User: The target is an acylphosphatase from the PVC group: MSAETTHLQARFHGRVQGVGFRFYTIQLARGYAVSGFVRNEADGTVWLEAEGEEAEVKRFLGALREGMSAFIRQCDETYGCREPQFSGFNLG

The starting nanobody, numbered sequentially along its chain, is: QVKLEESGGGLVQAGRSLRLSCAASEHLSSLSAMGWFRQAPGKERESVAVITLSRGTTSYADSVKGRFTISRDNAKKTLYLQMNSLKPEDTAVYYCAAEGEEEPGSDSWGQGTQVTVSS

The predicted pose of the binder on its target:
């Protein structure tokens, strides 16, 4: 019945690969009630998807942007709603 | 690209302990992050424990928190996973993974080591 959750899609630009971004993201996600994945893209960006309660997902993204702020030049984010599809938070 | 070789897997009774090792071909200081991941039959690979080497912080999946410990020995170029109080649900192939500091997008993975926990 009420099986939908907030779904974040985000792309990080900057010096975001080779700096521990993805491993930091997984580590950070453990402090939040979110599930999803993070991966490096061939174009040098980092792609993130996360799902959970809207406030929690937004807090998670805010914490990630703050913690990696020295490396992030730009973050493109989109929010939606859908049925949960992820278990845990892993490398994509 | 760093080469990673896991060892220490095997068959073990529930409640017992096992320590996995991951030997790296480079000094760990040339890596930005390392971690242990596992994949059980019919399931997706999941992160178990990660360490950000530049920041020195560690974290664990909820299912292993308090039982597993990630650690490193820089002199031996080795990452460890100490697994205590093992349960049948810990049965999986365990992989070591690393991200290099100077080669963005290049992840290295070991071949995997089987851990089987019997009652």
């Amino acid at each position: 019945m009420s099986a939908e959750t907030t779904h974040l899609q985000a792309r990080f630009h900057g010096r975001v690969q080779g700096v521990g971004f993805r491993f930091y993201t997984i580590q950070l996600a453990r402090g939040y009630a979110v599930s999803g994945f993070v991966r490096n893209e061939a174009d040098g960006t980092v792609w993130l998807e996360a799902e959970g309660e809207e406030a929690e997902v937004k807090r998670f993204l805010g914490a990630l942007r703050e913690g990696m702020s020295a490396f992030i030049r730009q973050c493109d984010e989109t929010y939606g709603c859908r049925e949960p599809q992820f278990s845990g938070f892993n490398l994509g | 690209q760093v080469k990673l070789e896991e060892s220490g897997g095997g068959l073990v009774q529930a409640g017992r302990s096992l320590r996995l090792s991951c030997a790296a071909s480079e000094h760990l200081s040339s890596l930005s992050a390392m971690g242990w991941f596992r994949q059980a039959p019919g399931k997706e690979r999941e992160s178990v424990a990660v360490i950000t080497l530049s920041r020195g912080t560690t974290s664990y999946a909820d299912s292993v928190k308090g039982r597993f410990t990630i650690s490193r020995d820089n002199a031996k170029k080795t990452l460890y996973l100490q697994m205590n109080s093992l349960k049948p649900e810990d049965t999986a192939v365990y992989y070591c993974a690393a991200e290099g500091e100077e080669e963005p997008g290049s992840d290295s993975w070991g071949q995997g080591t089987q851990v089987t926990v019997s009652s």

Model: All structures and binding outcomes here come from computation, not measurement.

User: What does alanine in place of the binder's Gly35 do?

Model: It is predicted to impair binding. This CDR1 glycine grazes the target's Phe23, and with alanine the complex cannot be modelled reliably. There may be no room for even a methyl group.

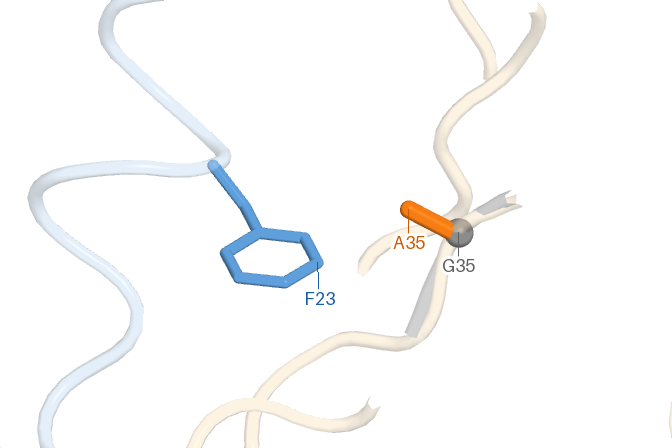
Alanine in place of Gly35 near Phe23, with the old residue gray, the new one orange and the target blue. These views use one predicted model apiece and draw its polar contacts as dashes; the discussion ignores those that don't recur across predictions.

User: And valine in place of Ala98, with tyrosine in place of Glu99?

Model: Computed binding goes down sharply, leaving no dependable pose. In CDR3, Ala98 only brushes the target's Phe23, while Glu99 lies against Phe23 and forms a salt bridge with Arg22. Either the added bulk or the lost charge could be responsible.

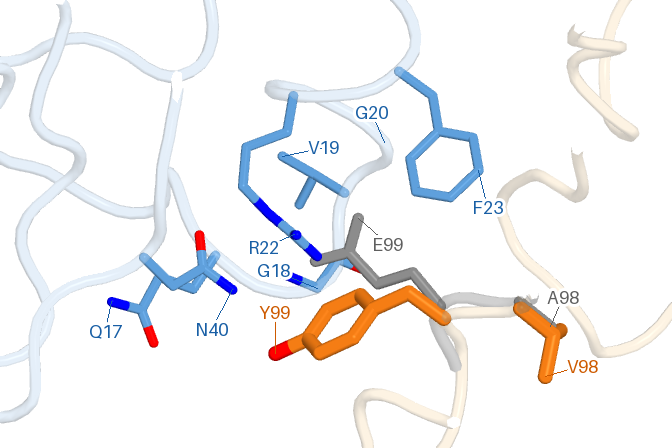
Valine in place of Ala98 and tyrosine in place of Glu99, near Arg22 and Phe23.

User: What about aspartate in place of Thr57 and tyrosine in place of Asp107?

Model: This variant underperforms badly in silico, and its placement is uncertain. Thr57 in CDR2 has no lasting target contact, so the likelier cause is losing the salt bridge from CDR3's Asp107 to the target's Arg22.

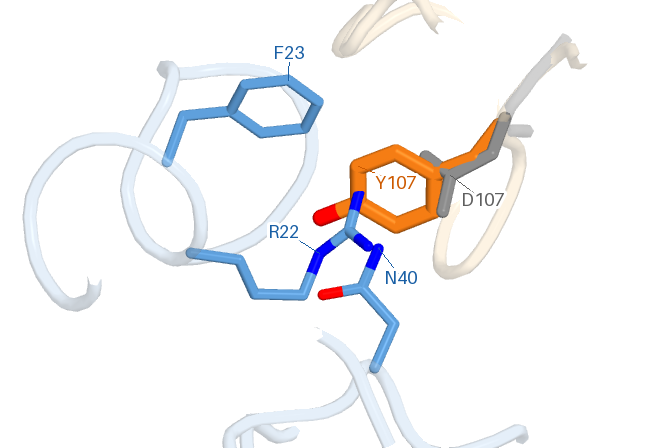
Tyrosine in place of Asp107, near Arg22, Phe23 and Asn40.

User: Isoleucine in place of Thr52?

Model: That is predicted to improve binding, and it becomes the incumbent, the best design so far. The CDR2 threonine hardly reaches the target's Gly20, whereas isoleucine rests on Tyr24 and Met68. Covering these hydrophobic helix residues apparently outweighs the contact that framework Trp109 loses with the target's Leu91.

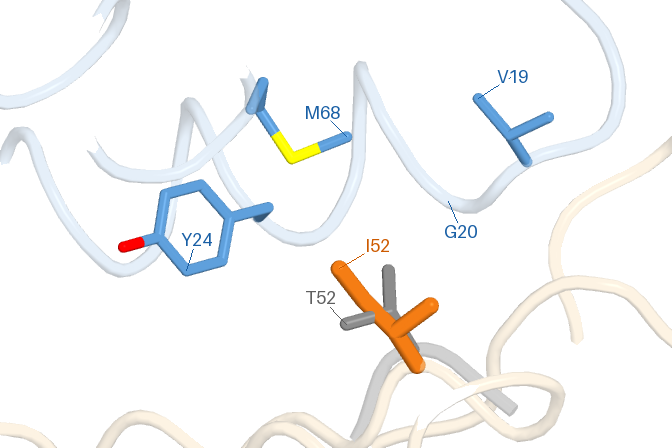
Isoleucine in place of Thr52, near Gly20, Tyr24 and Met68.

User: Serine in place of Val50, plus glutamine in place of Glu99?

Model: Computed binding falls far below the incumbent's, with no trustworthy pose. Val50 in CDR2 covers the target's Phe23 and Gln27, while Glu99 pairs with Arg22 and hydrogen-bonds to the backbone of Gly20, Arg22 and Phe23. A hydrophobic contact and a charge change together, so neither can be singled out.

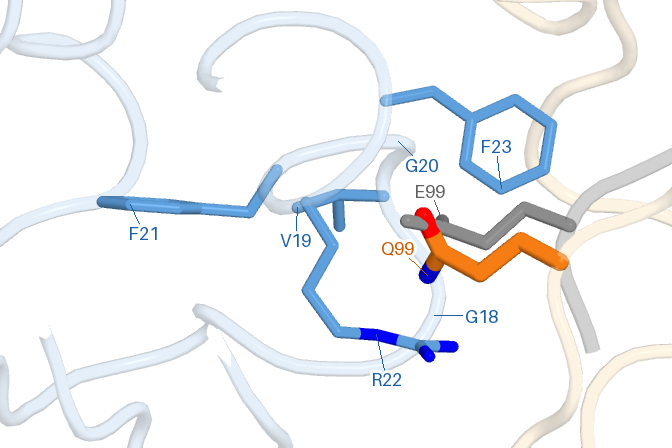
Glutamine in place of Glu99, beside target residues Gly18 to Phe23.

User: How do aspartate in place of Gly35 and tyrosine in place of Ile52 fare?

Model: They are predicted to impair binding severely, and no clear arrangement emerges. Aspartate puts a charge near the target's Phe23, where even alanine is unfavorable, and tyrosine may be too large for isoleucine's spot on Tyr24 and Met68.

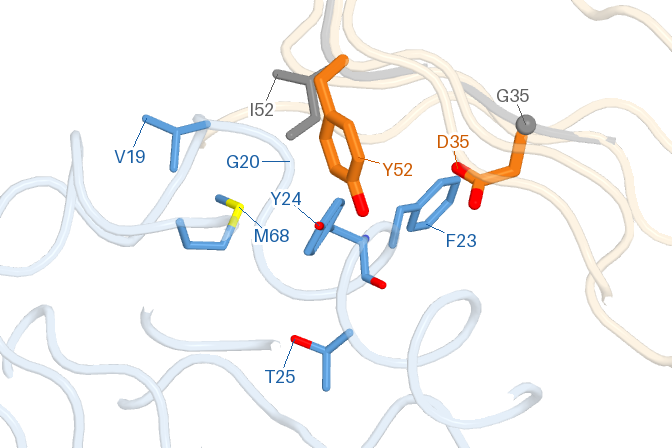
Aspartate in place of Gly35 and tyrosine in place of Ile52, near Phe23, Tyr24 and Met68.

User: Aspartate in place of Ser32 and leucine in place of Ser54?

Model: The pair underperforms by a wide margin in silico. Ser32 in CDR1 touches the target's loop at Gly18 and Val19, but aspartate keeps only Gly18. Position 54 in CDR2 makes no consistent contact before or after. A charge may suit that loop poorly, though leucine could also contribute.

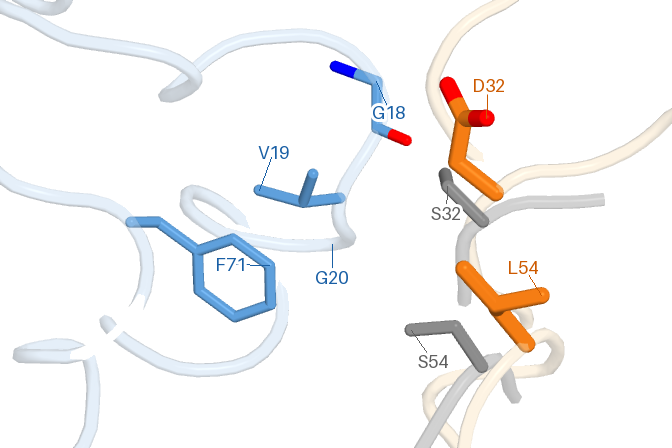
Aspartate in place of Ser32 and leucine in place of Ser54, with Gly18, Val19 and Phe71.

User: What of glutamate in place of Ser32, with valine in place of Ile52?

Model: Computed binding drops steeply, and the pose becomes unreliable. Glutamate may crowd the target's Gly18 and Val19, while the shorter valine may cover Tyr24 and Met68 less well.

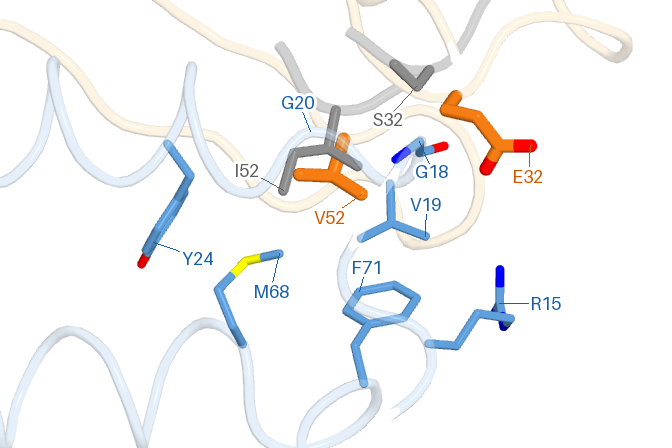
Glutamate in place of Ser32 and valine in place of Ile52, near Gly18, Val19, Tyr24 and Met68.

User: Isoleucine in place of Ser32 and phenylalanine in place of Glu99?

Model: These are predicted to impair binding greatly, without a credible pose. Phenylalanine can reproduce neither glutamate's salt bridge to the target's Arg22 nor its backbone-directed hydrogen bonds, and isoleucine adds bulk beside Gly18 and Val19.

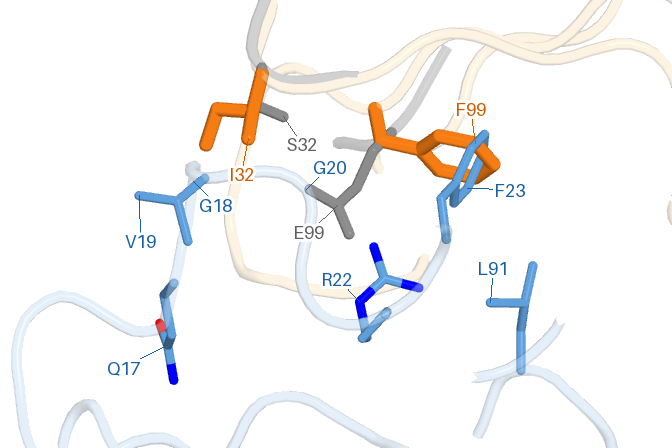
Isoleucine in place of Ser32 and phenylalanine in place of Glu99, near Val19, Arg22 and Phe23.

User: Arginine in place of Glu101, with tryptophan in place of Pro104?

Model: This variant outperforms the incumbent in silico and replaces it. In CDR3, proline scarcely meets the target's Asn40 and Gly92, whereas tryptophan lies on Gln17 and Gly44. Arginine touches the target's Gly18 less than glutamate does. The pose also shifts: binder Ser47 gains a hydrogen bond to the target's Arg30, which loses its salt bridge with binder Glu46. Tryptophan's broad ring may help, but its effect is not isolated.

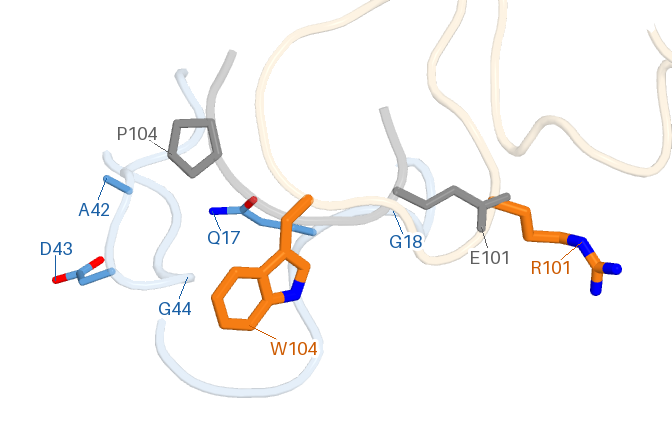
Arginine in place of Glu101 and tryptophan in place of Pro104, near Gln17, Gly18 and Gly44.

User: Leucine in place of Ile52 and proline in place of Gly100?

Model: Computed binding is about level, so the incumbent stays. Isoleucine now touches the target's Phe23 and Tyr24, and leucine keeps only Tyr24. Proline, like glycine, just skims Gly18. Binder Trp104 gains contacts while Arg55, Thr57 and Glu102 lose some, perhaps cancelling out.

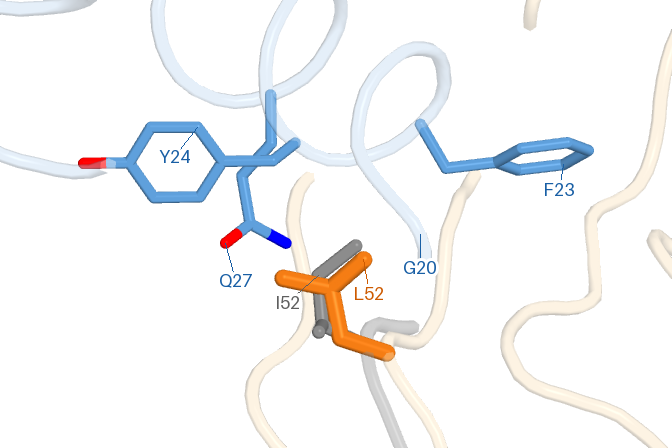
Leucine in place of Ile52, near Phe23 and Tyr24.

User: Glycine in place of Ser32 and aspartate in place of Gly105?

Model: Computed binding goes up, making this the new incumbent. Ser32 touches the target's Val19 and hydrogen-bonds to Gly20's backbone, whereas glycine only grazes that loop. CDR3's Gly105 makes backbone hydrogen bonds to the target's Gln17 and Asn40, which aspartate loses. These local losses do not explain the gain. It may come from a shifted pose, in which binder Glu46 regains the target's Arg30 and binder Ser47 bonds to Gln27.

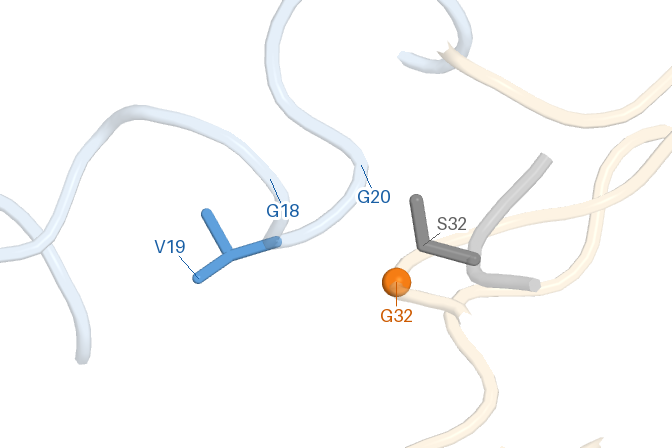
Glycine in place of Ser32, beside Gly18, Val19 and Gly20.

User: Aspartate in place of Glu99, with glutamine in place of Arg101?

Model: A large drop in computed binding follows. Glu99 now hydrogen-bonds to the target's backbone from Gly20 through Phe23, where a helix begins, a setting that typically suits a carboxylate. Aspartate forms a salt bridge with Arg22 but keeps only the Gly20 hydrogen bond, suggesting that reach matters as well as charge. Glutamine also loses Arg101's backbone bond to the target's Gly18, so the blame may be shared.

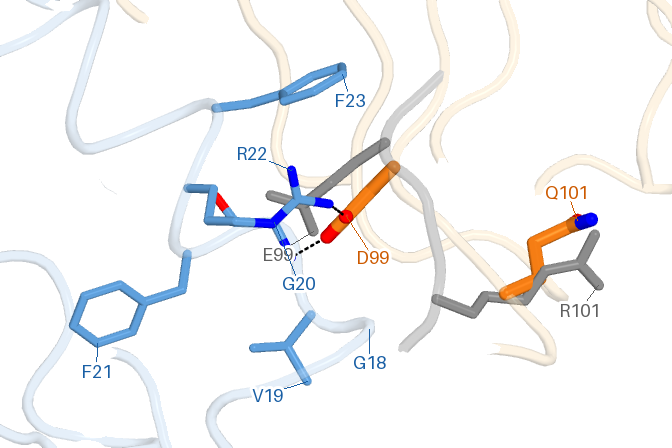
Aspartate in place of Glu99 and glutamine in place of Arg101, beside Gly18 to Phe23.

User: Tryptophan in place of Ser54 and valine in place of Glu103?

Model: The variant underperforms heavily in silico. Serine barely reaches the target's Phe71, while tryptophan contacts Phe71 and Val19, hydrogen-bonding to the latter's backbone. Valine keeps Glu103's contacts with the target's Asn40, Glu41 and Ala42. However, binder Ile52 leaves Tyr24 and Met68, and binder Arg55 leaves Phe71, so the new contacts may cost more useful ones.

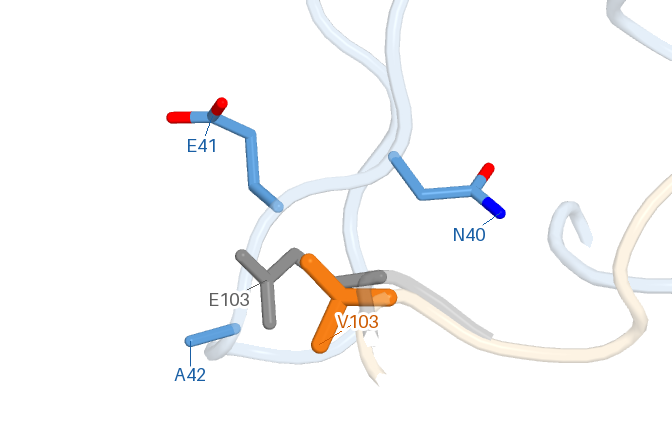
Valine in place of Glu103, beside Asn40, Glu41 and Ala42.

User: Isoleucine in place of Arg55 and tyrosine in place of Ser59?

Model: These CDR2 substitutions are predicted to impair binding. Arginine lies against the target's Phe71, a contact isoleucine loses, and tyrosine merely retains serine's contact with Tyr24. Binder Ser47 also loses its backbone bond to the target's Arg30. Arginine's reach may matter, though it is not tested alone.

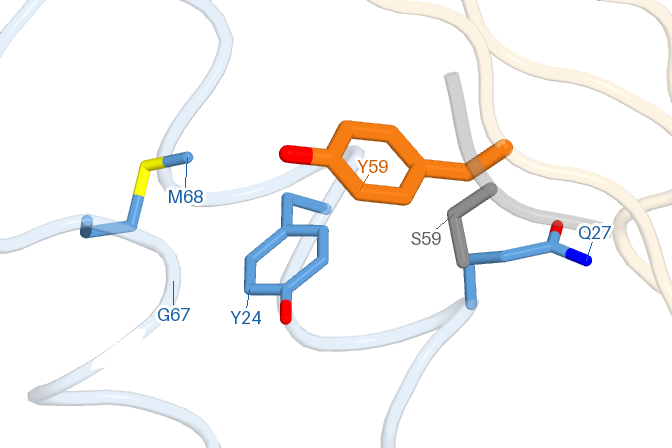
Tyrosine in place of Ser59, near Tyr24, Gln27 and Met68.

User: Threonine in place of Ser54?

Model: Computed binding goes down a long way. Serine brushes the target's Phe71, and threonine brushes both Phe71 and Val19, which hardly explains it. Elsewhere, binder Glu99 gains a salt bridge with the target's Arg22 but loses hydrogen bonds to the backbone of Phe21 and Arg22. The extra methyl may unsettle the fit indirectly.

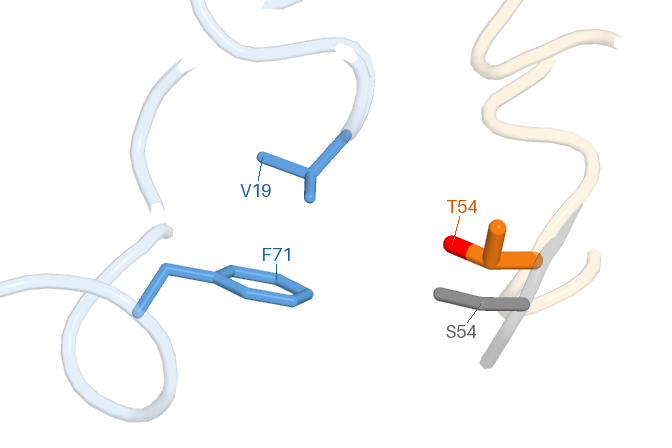
Threonine in place of Ser54, near Val19 and Phe71.

User: Isoleucine in place of Ala33 and methionine in place of Ser59?

Model: They are predicted to impair binding markedly, and no convincing pose remains. Ala33 in CDR1 sits against the target's Phe23, and Ser59 against Tyr24. Either larger side chain could crowd its aromatic neighbor.

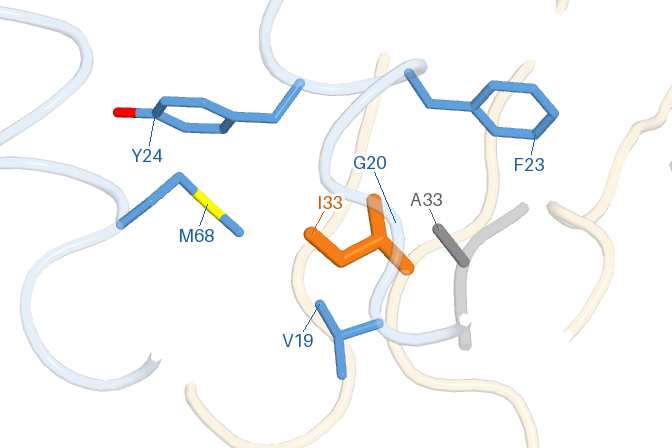
Isoleucine in place of Ala33, near Phe23 and Tyr24.

User: Which design comes out best?

Model: The incumbent carrying Gly32, Ile52, Arg101, Trp104 and Asp105 far outperforms the start in silico, with a confidently modelled interface.

Its sequence is: QVKLEESGGGLVQAGRSLRLSCAASEHLSSLGAMGWFRQAPGKERESVAVIILSRGTTSYADSVKGRFTISRDNAKKTLYLQMNSLKPEDTAVYYCAAEGREEWDSDSWGQGTQVTVSS

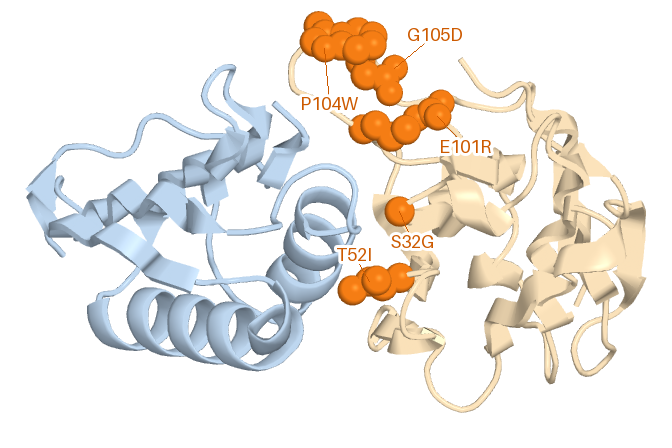
The final complex, with the target pale blue, the binder pale orange and changed side chains as orange spheres.

User: What does this target want from a binder?

Model: The predictions favor a close fit around the target's Phe23, with small binder residues at Ala33 and Gly35 and hydrophobic ones at Phe37 and Val50. They favor a medium aliphatic side chain at binder position 52, with isoleucine covering the target's Tyr24 and Met68.

The main polar anchor appears to be binder Glu99, reaching the target's backbone from Gly20 to Phe23. Binder Asp107 and Glu46 pair with the target's Arg22 and Arg30, while binder Ser47 bonds to Gln27, Arg55 rests on Phe71, and Glu103 lies along Asn40 to Ala42. The binder's Arg101 and Trp104 are favored only as a pair, as are Gly32 and Asp105.

The predictions argue against replacing Glu99, even with aspartate, and against enlarging binder positions 32, 33, 35 or 54. Most of that evidence comes from paired substitutions, and only positions 35 and 54 show the penalty on their own.